# Nanobody mutations against a GIY-YIG domain-containing protein

Target, a GIY-YIG domain-containing protein: MPTKTVKFKKENIDTLPNNKPIVYKIFNKNEENIYTGHSKKGQGQDRIKDHLPGGQDPVPAGVKVRIEQKQSVAEAQKSESTIIKRSQPKHNKIGK

Starting nanobody, numbered sequentially along the chain: EVQLVESGGGLVQAGGSLRLSCVASGITIANSLNAWYRQPPGNERDWVATIDGSKTQYADSVKGRFTVSRDNAKNTLYLQMNSLEPEDTATYYCWDRKHKIWGQGTLVTVSS

In silico complex, binder last:
Amino acid sequence: MPTKTVKFKKENIDTLPNNKPIVYKIFNKNEENIYTGHSKKGQGQDRIKDHLPGGQDPVPAGVKVRIEQKQSVAEAQKSESTIIKRSQPKHNKIGK
Amino acid sequence: EVQLVESGGGLVQAGGSLRLSCVASGITIANSLNAWYRQPPGNERDWVATIDGSKTQYADSVKGRFTVSRDNAKNTLYLQMNSLEPEDTATYYCWDRKHKIWGQGTLVTVSS
Repeated sequence: MPTKTVKFKKENIDTLPNNKPIVYKIFNKNEENIYTGHSKKGQGQDRIKDHLPGGQDPVPAGVKVRIEQKQSVAEAQKSESTIIKRSQPKHNKIGK
Repeated sequence: EVQLVESGGGLVQAGGSLRLSCVASGITIANSLNAWYRQPPGNERDWVATIDGSKTQYADSVKGRFTVSRDNAKNTLYLQMNSLEPEDTATYYCWDRKHKIWGQGTLVTVSS
């Protein structure tokens, strides 16, 4: 369904819809997907903010984030797993 | 105790150089992604540089002036900062991805 892309900044993340589960991608300046994650309903903004430089789990070199809302957490998790398997984002491989 | 401790900050004239160190204790930083961030006074923290094995990456604002490196035997991350500008004034933090820990920061002030 529809995706939304914003700059990877607090004020822009605060504009993202938060009423459904999501899968999300963080991109670098070269349009490469460097991190993929998911969240349940109501937690998407906070999960993405954790990846900002001052957050608990920062993603270096991120410049924008794209989300896609899903009907369920299970669909978001499946989409996340598929994307990670296919594109192997740089920051999803750390700590394996 | 597990920690990262930055050092080497201070006051330097524009055009000068500094080398920051980040010494890890209680963990090994080899085989992890390490990064430098900086927080200018009154502003948000920004990414500066990343080292992951032999691969390095830099923010556009520091490319060609800053070099990140790591000495695994000393368990230490470095940031060599050359051609410093007043805009480089910030508290610099090191970060270890694998263990998800931050250092306490070291202040760099670049005077005109």

Nothing was measured: all structures and effects on binding are a model's predictions.

## K98→T

The predicted interaction between the target and the K98→T variant suffered. The binder's K98, in CDR3, had made no stable contact with the target, yet the variant could not be placed confidently. The contacts did not explain the loss, and the starting design remained the parent.

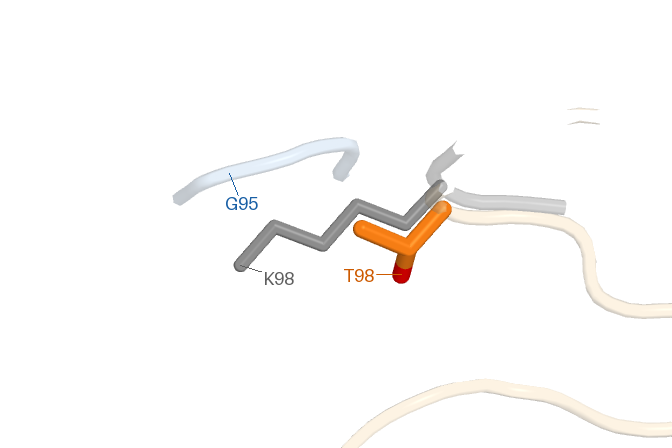
K98→T near target G95, with the old side chain gray, the new one orange and target residues blue. Here and below, any dashes link polar atoms that lie close in one sampled model; some don't hold up in repeat predictions, and the text doesn't count them.

## W95→Y

For W95→Y, predicted binding was lower. The CDR3 tryptophan had rested against target P58, and tyrosine gave no reliable binding mode. Its polar hydroxyl may have suited this nonpolar spot poorly.

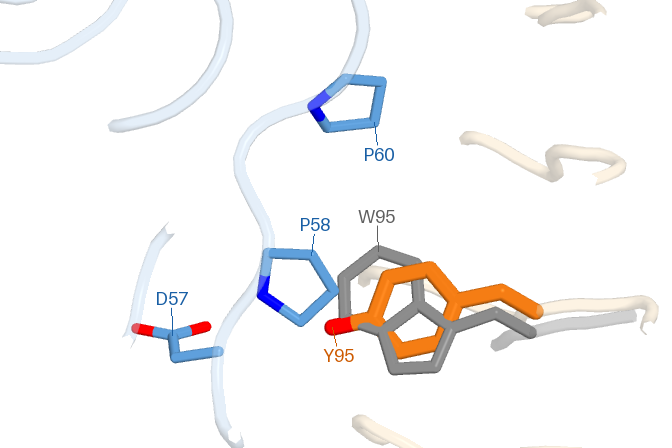
W95→Y with target D57, P58 and P60.

## T50→M

With T50→M engineered into the binder, the target was predicted to find it an essentially unchanged partner. In CDR2, threonine had only grazed target P60, whereas methionine lay against both P60 and H91. However, the binder's W102 lost contact with target P53, perhaps offsetting the gain. The parent was kept.

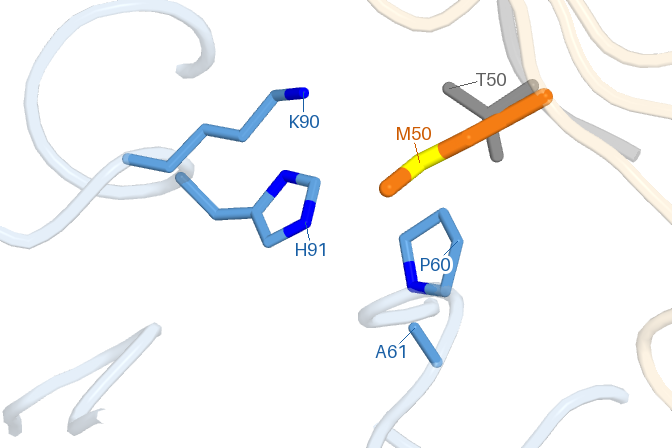
T50→M with target P60, A61, K90 and H91.

## L33→F, R97→Q and K100→R

L33→F, R97→Q and K100→R came together, and predicted binding worsened. In the parent, L33 of CDR1 and R97 of CDR3 had both touched target I94. R97 had also hydrogen-bonded to the backbone of target H91 and, like the binder's K100, formed a salt bridge with target D57. Glutamine cannot form such a bridge, but the variant's placement was uncertain and no single mutation could be blamed.

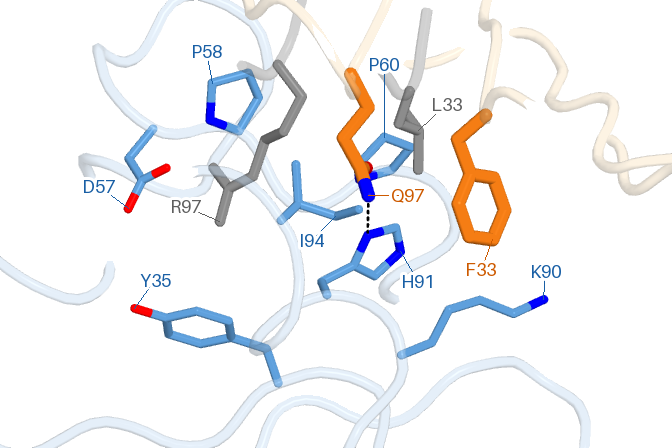
R97→Q and L33→F with target residues including D57, H91 and I94.

## Q57→D

Q57→D was worth a look, because it greatly improved predicted binding. The CDR2 glutamine had hydrogen-bonded to target K90, while aspartate merely brushed K90 and A61. These contacts did not account for the gain, although a negative charge may have suited a surface bearing the target lysines K29 and K90. This design became the parent.

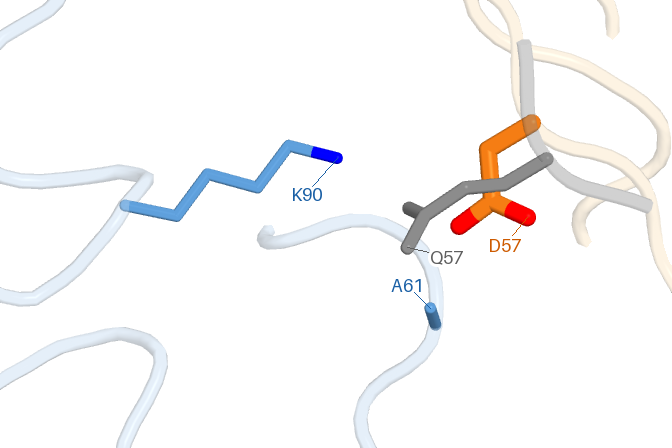
Q57→D with target A61 and K90.

## T50→M, Y58→A and R97→W

The modelled interaction between the target and the variant carrying T50→M, Y58→A and R97→W suffered badly. In CDR2, M50 settled against target P60, and A58 skimmed target K29, where tyrosine had made no lasting contact. W97 kept arginine's contacts with target H91 and I94 and extended to Y35, D57, P58 and V59. The broader contact left the loss unexplained, and the mutations were dropped.

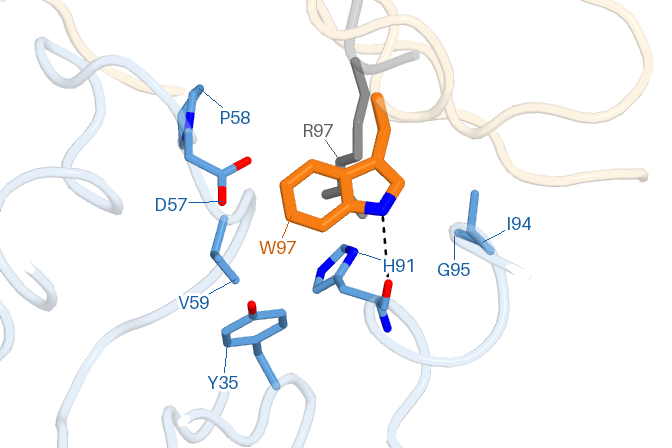
R97→W with target residues including Y35, P58, H91 and I94.

## Y58→A, R97→W and H99→D

For Y58→A, R97→W and H99→D together, predicted binding was much lower. Of the three original residues, only R97 had engaged the target steadily, at H91 and I94. No dependable complex emerged. The two mutations shared with the previous design came under suspicion, but neither had been tested alone.

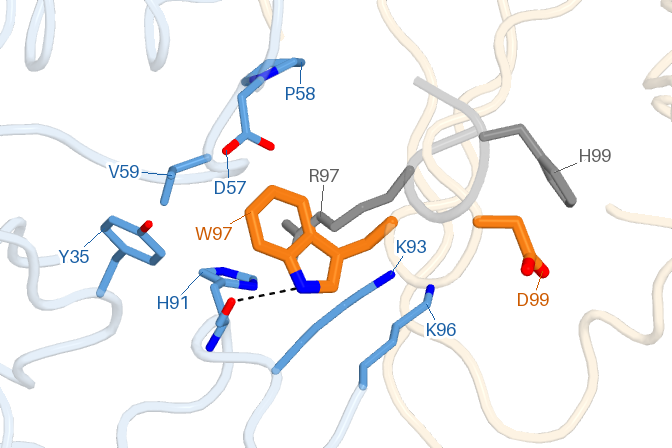
R97→W and H99→D with target residues including D57, H91, K93 and K96.

## R97→N

Given R97→N, the target was predicted to find the binder a far looser partner. Arginine had lain along target H91 and I94 while hydrogen-bonding to the H91 backbone. Asparagine was probably too short to do both, and the variant had no convincing placement.

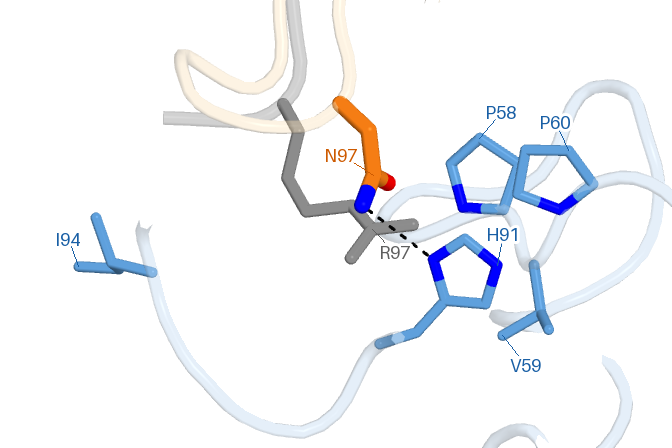
R97→N with target P58, V59, P60, H91 and I94.

## D52→I, Y58→A and R97→W

When D52→I accompanied Y58→A and R97→W, predicted binding improved. In CDR2, D52 had hardly reached target I94, but isoleucine nestled against both I94 and K90. The backbone of A58 made a new hydrogen bond to target K29. W97 covered target Y35, P58, V59, H91 and I94 and preserved the bond to the H91 backbone.

In CDR1, L33 gained contact with target P60 and H91, and A35 with P60, while framework R45 lost its packing against target P53. Because Y58→A and R97→W had twice appeared in poor designs, their effect seemed to depend on the accompanying mutation. All three were carried forward.

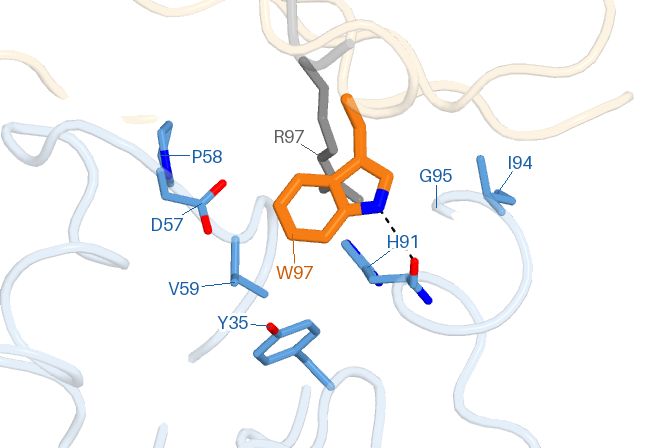
R97→W with target residues including Y35, P58, V59, H91 and I94.

## A35→G

A35→G merited a look, because it severely impaired predicted binding. The alanine's methyl group had sat against target P60, and without it no clear binding mode was found. Glycine may have both left a cavity and loosened the binder's backbone.

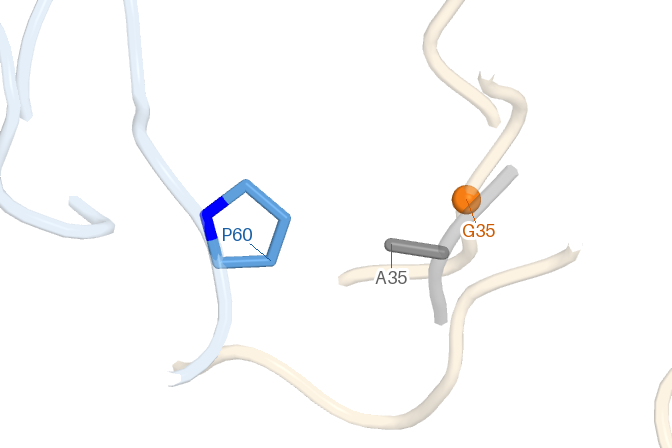
A35→G with target P60.

## W95→I, W97→L and K100→H

The computed interaction between the target and the variant with W95→I, W97→L and K100→H suffered greatly. These CDR3 mutations removed the ring lying on target P58, the ring spanning the patch around target H91, and the lysine paired with target D57. The complex could not be modelled with confidence, and their separate effects remained unknown.

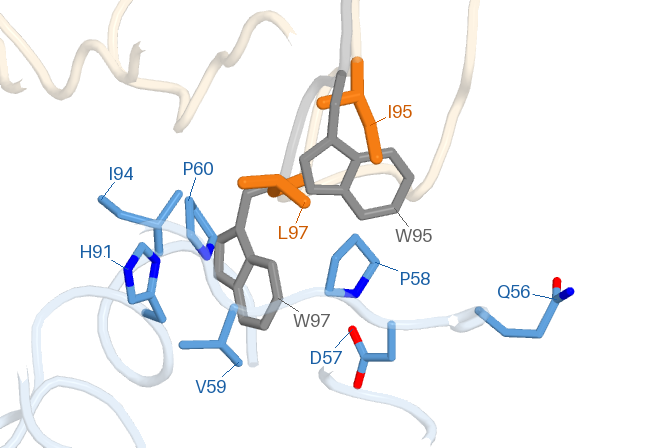
W97→L and W95→I with target residues including P58, P60, H91 and I94.

## W97→Y

For W97→Y alone, predicted binding was far lower, and the binder's position became uncertain. An aromatic ring was apparently not enough. Tryptophan offers a larger face and a ring NH, which probably let it cover the target from Y35 to I94 while bonding to the H91 backbone.

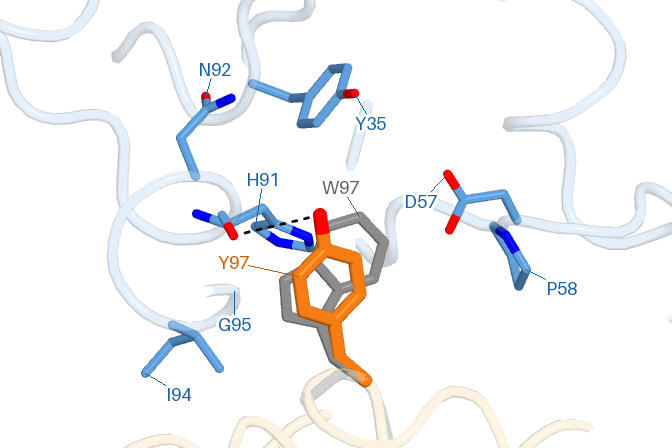
W97→Y with target residues including Y35, P58, H91 and I94.

## L33→K

With L33→K introduced, the target was expected to find the binder a much looser partner. Leucine had fitted against the rings of target P60 and H91. Lysine yielded no trustworthy complex, plausibly because burying its charge there was costly.

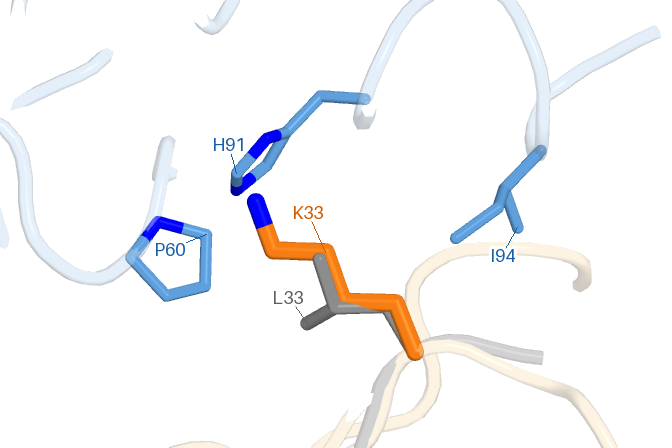
L33→K laid onto the parent's pose, with target P60, H91 and I94.

## I52→D

The reversion I52→D was examined next, and predicted binding worsened sharply, with no secure placement. Isoleucine had supplied a nonpolar surface for target K90 and I94. Aspartate had been tolerated in earlier parents, so this result showed that I52 mattered specifically in a binder carrying A58 and W97. That fitted the poor predictions for the earlier designs combining that pair with D52.

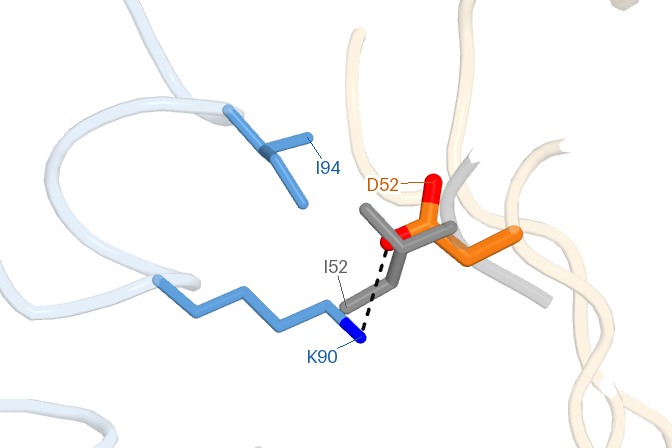
I52→D with target K90 and I94.

## W95→M

W95→M was worth a look, because it left predicted binding about where it was. Methionine touched target P60 rather than P58, and the binder's W97 also reached P60. A flexible nonpolar chain could apparently serve here, although tyrosine had fared worse in the starting design. The parent retained W95.

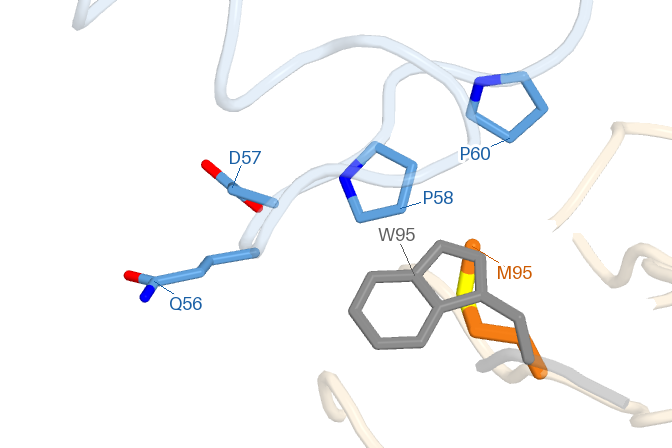
W95→M with target Q56, D57, P58 and P60.

## N34→L

The predicted interaction between the target and the N34→L variant benefited. Neither residue at this CDR1 position made steady contact with the target. Elsewhere, the binder's W95 gained a hydrogen bond to the backbone of target P58, and W97 came against target D57. Leucine may have acted indirectly, by adjusting how the binder supported CDR3. This design became the parent.

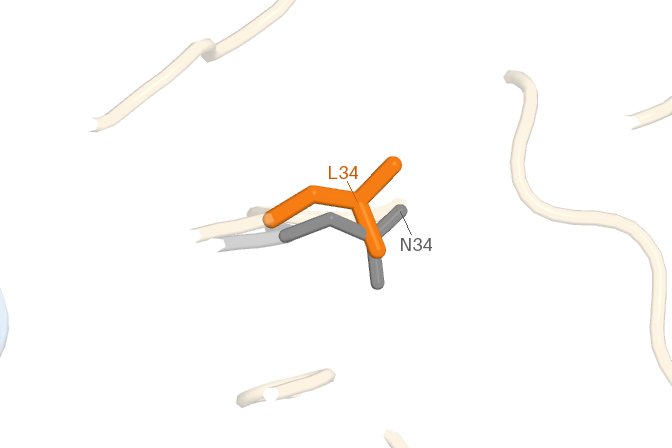
N34→L, with no target residue close enough to be drawn.

## I52→R

For I52→R, predicted binding was much lower. Arginine lay more closely against target K90 and I94 than isoleucine did in this parent, but it brought a positive charge toward the lysine. The binder's Y37 also lost contact with target P60, and A58 lost its bond to target K29. Together with the aspartate result, this suggested that neither charge suited position 52 once A58 and W97 were present.

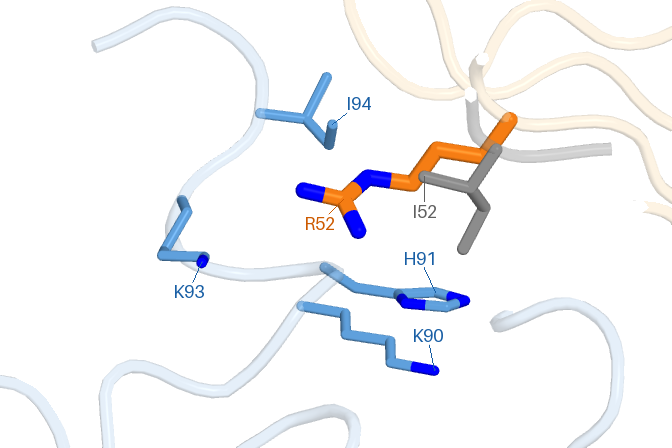
I52→R with target K90, H91, K93 and I94.

## What the predictions favor

The best design carried N34→L, D52→I, Q57→D, Y58→A and R97→W. It had a confidently modelled interface and was predicted to bind far better than the starting nanobody.

Final sequence: EVQLVESGGGLVQAGGSLRLSCVASGITIANSLLAWYRQPPGNERDWVATIIGSKTDAADSVKGRFTVSRDNAKNTLYLQMNSLEPEDTATYYCWDWKHKIWGQGTLVTVSS

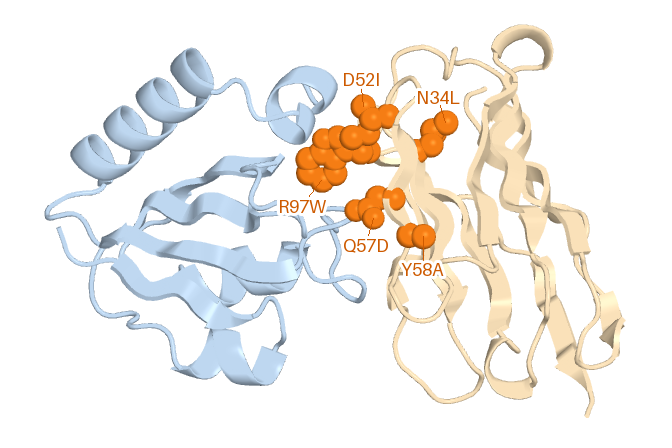
The final complex, with the target pale blue, the binder pale orange and the mutated side chains as orange spheres.

The predictions favored nonpolar cover for the target's proline-rich loop and the helix bearing H91 and I94. The binder's W97 bridged the two and hydrogen-bonded to the H91 backbone. Its L33, A35, Y37, W47 and T50 surrounded target P60, while W95 and W102 met target P58. Position 95 also accepted methionine, and leucine was preferred to asparagine at the supporting position 34.

Polar contacts completed the modelled interface. The binder's D57 and D60 formed salt bridges with target K29, which also bonded to the backbone of A58. The binder's K100 paired with target D57, and R45 bonded to the backbone of target P53 and G55.

The predictions argued against lysine at binder position 33, glycine at 35, tyrosine at 95, asparagine or tyrosine at 97, and threonine at 98. With A58 and W97 in place, they favored a nonpolar isoleucine at 52 over a side chain of either charge.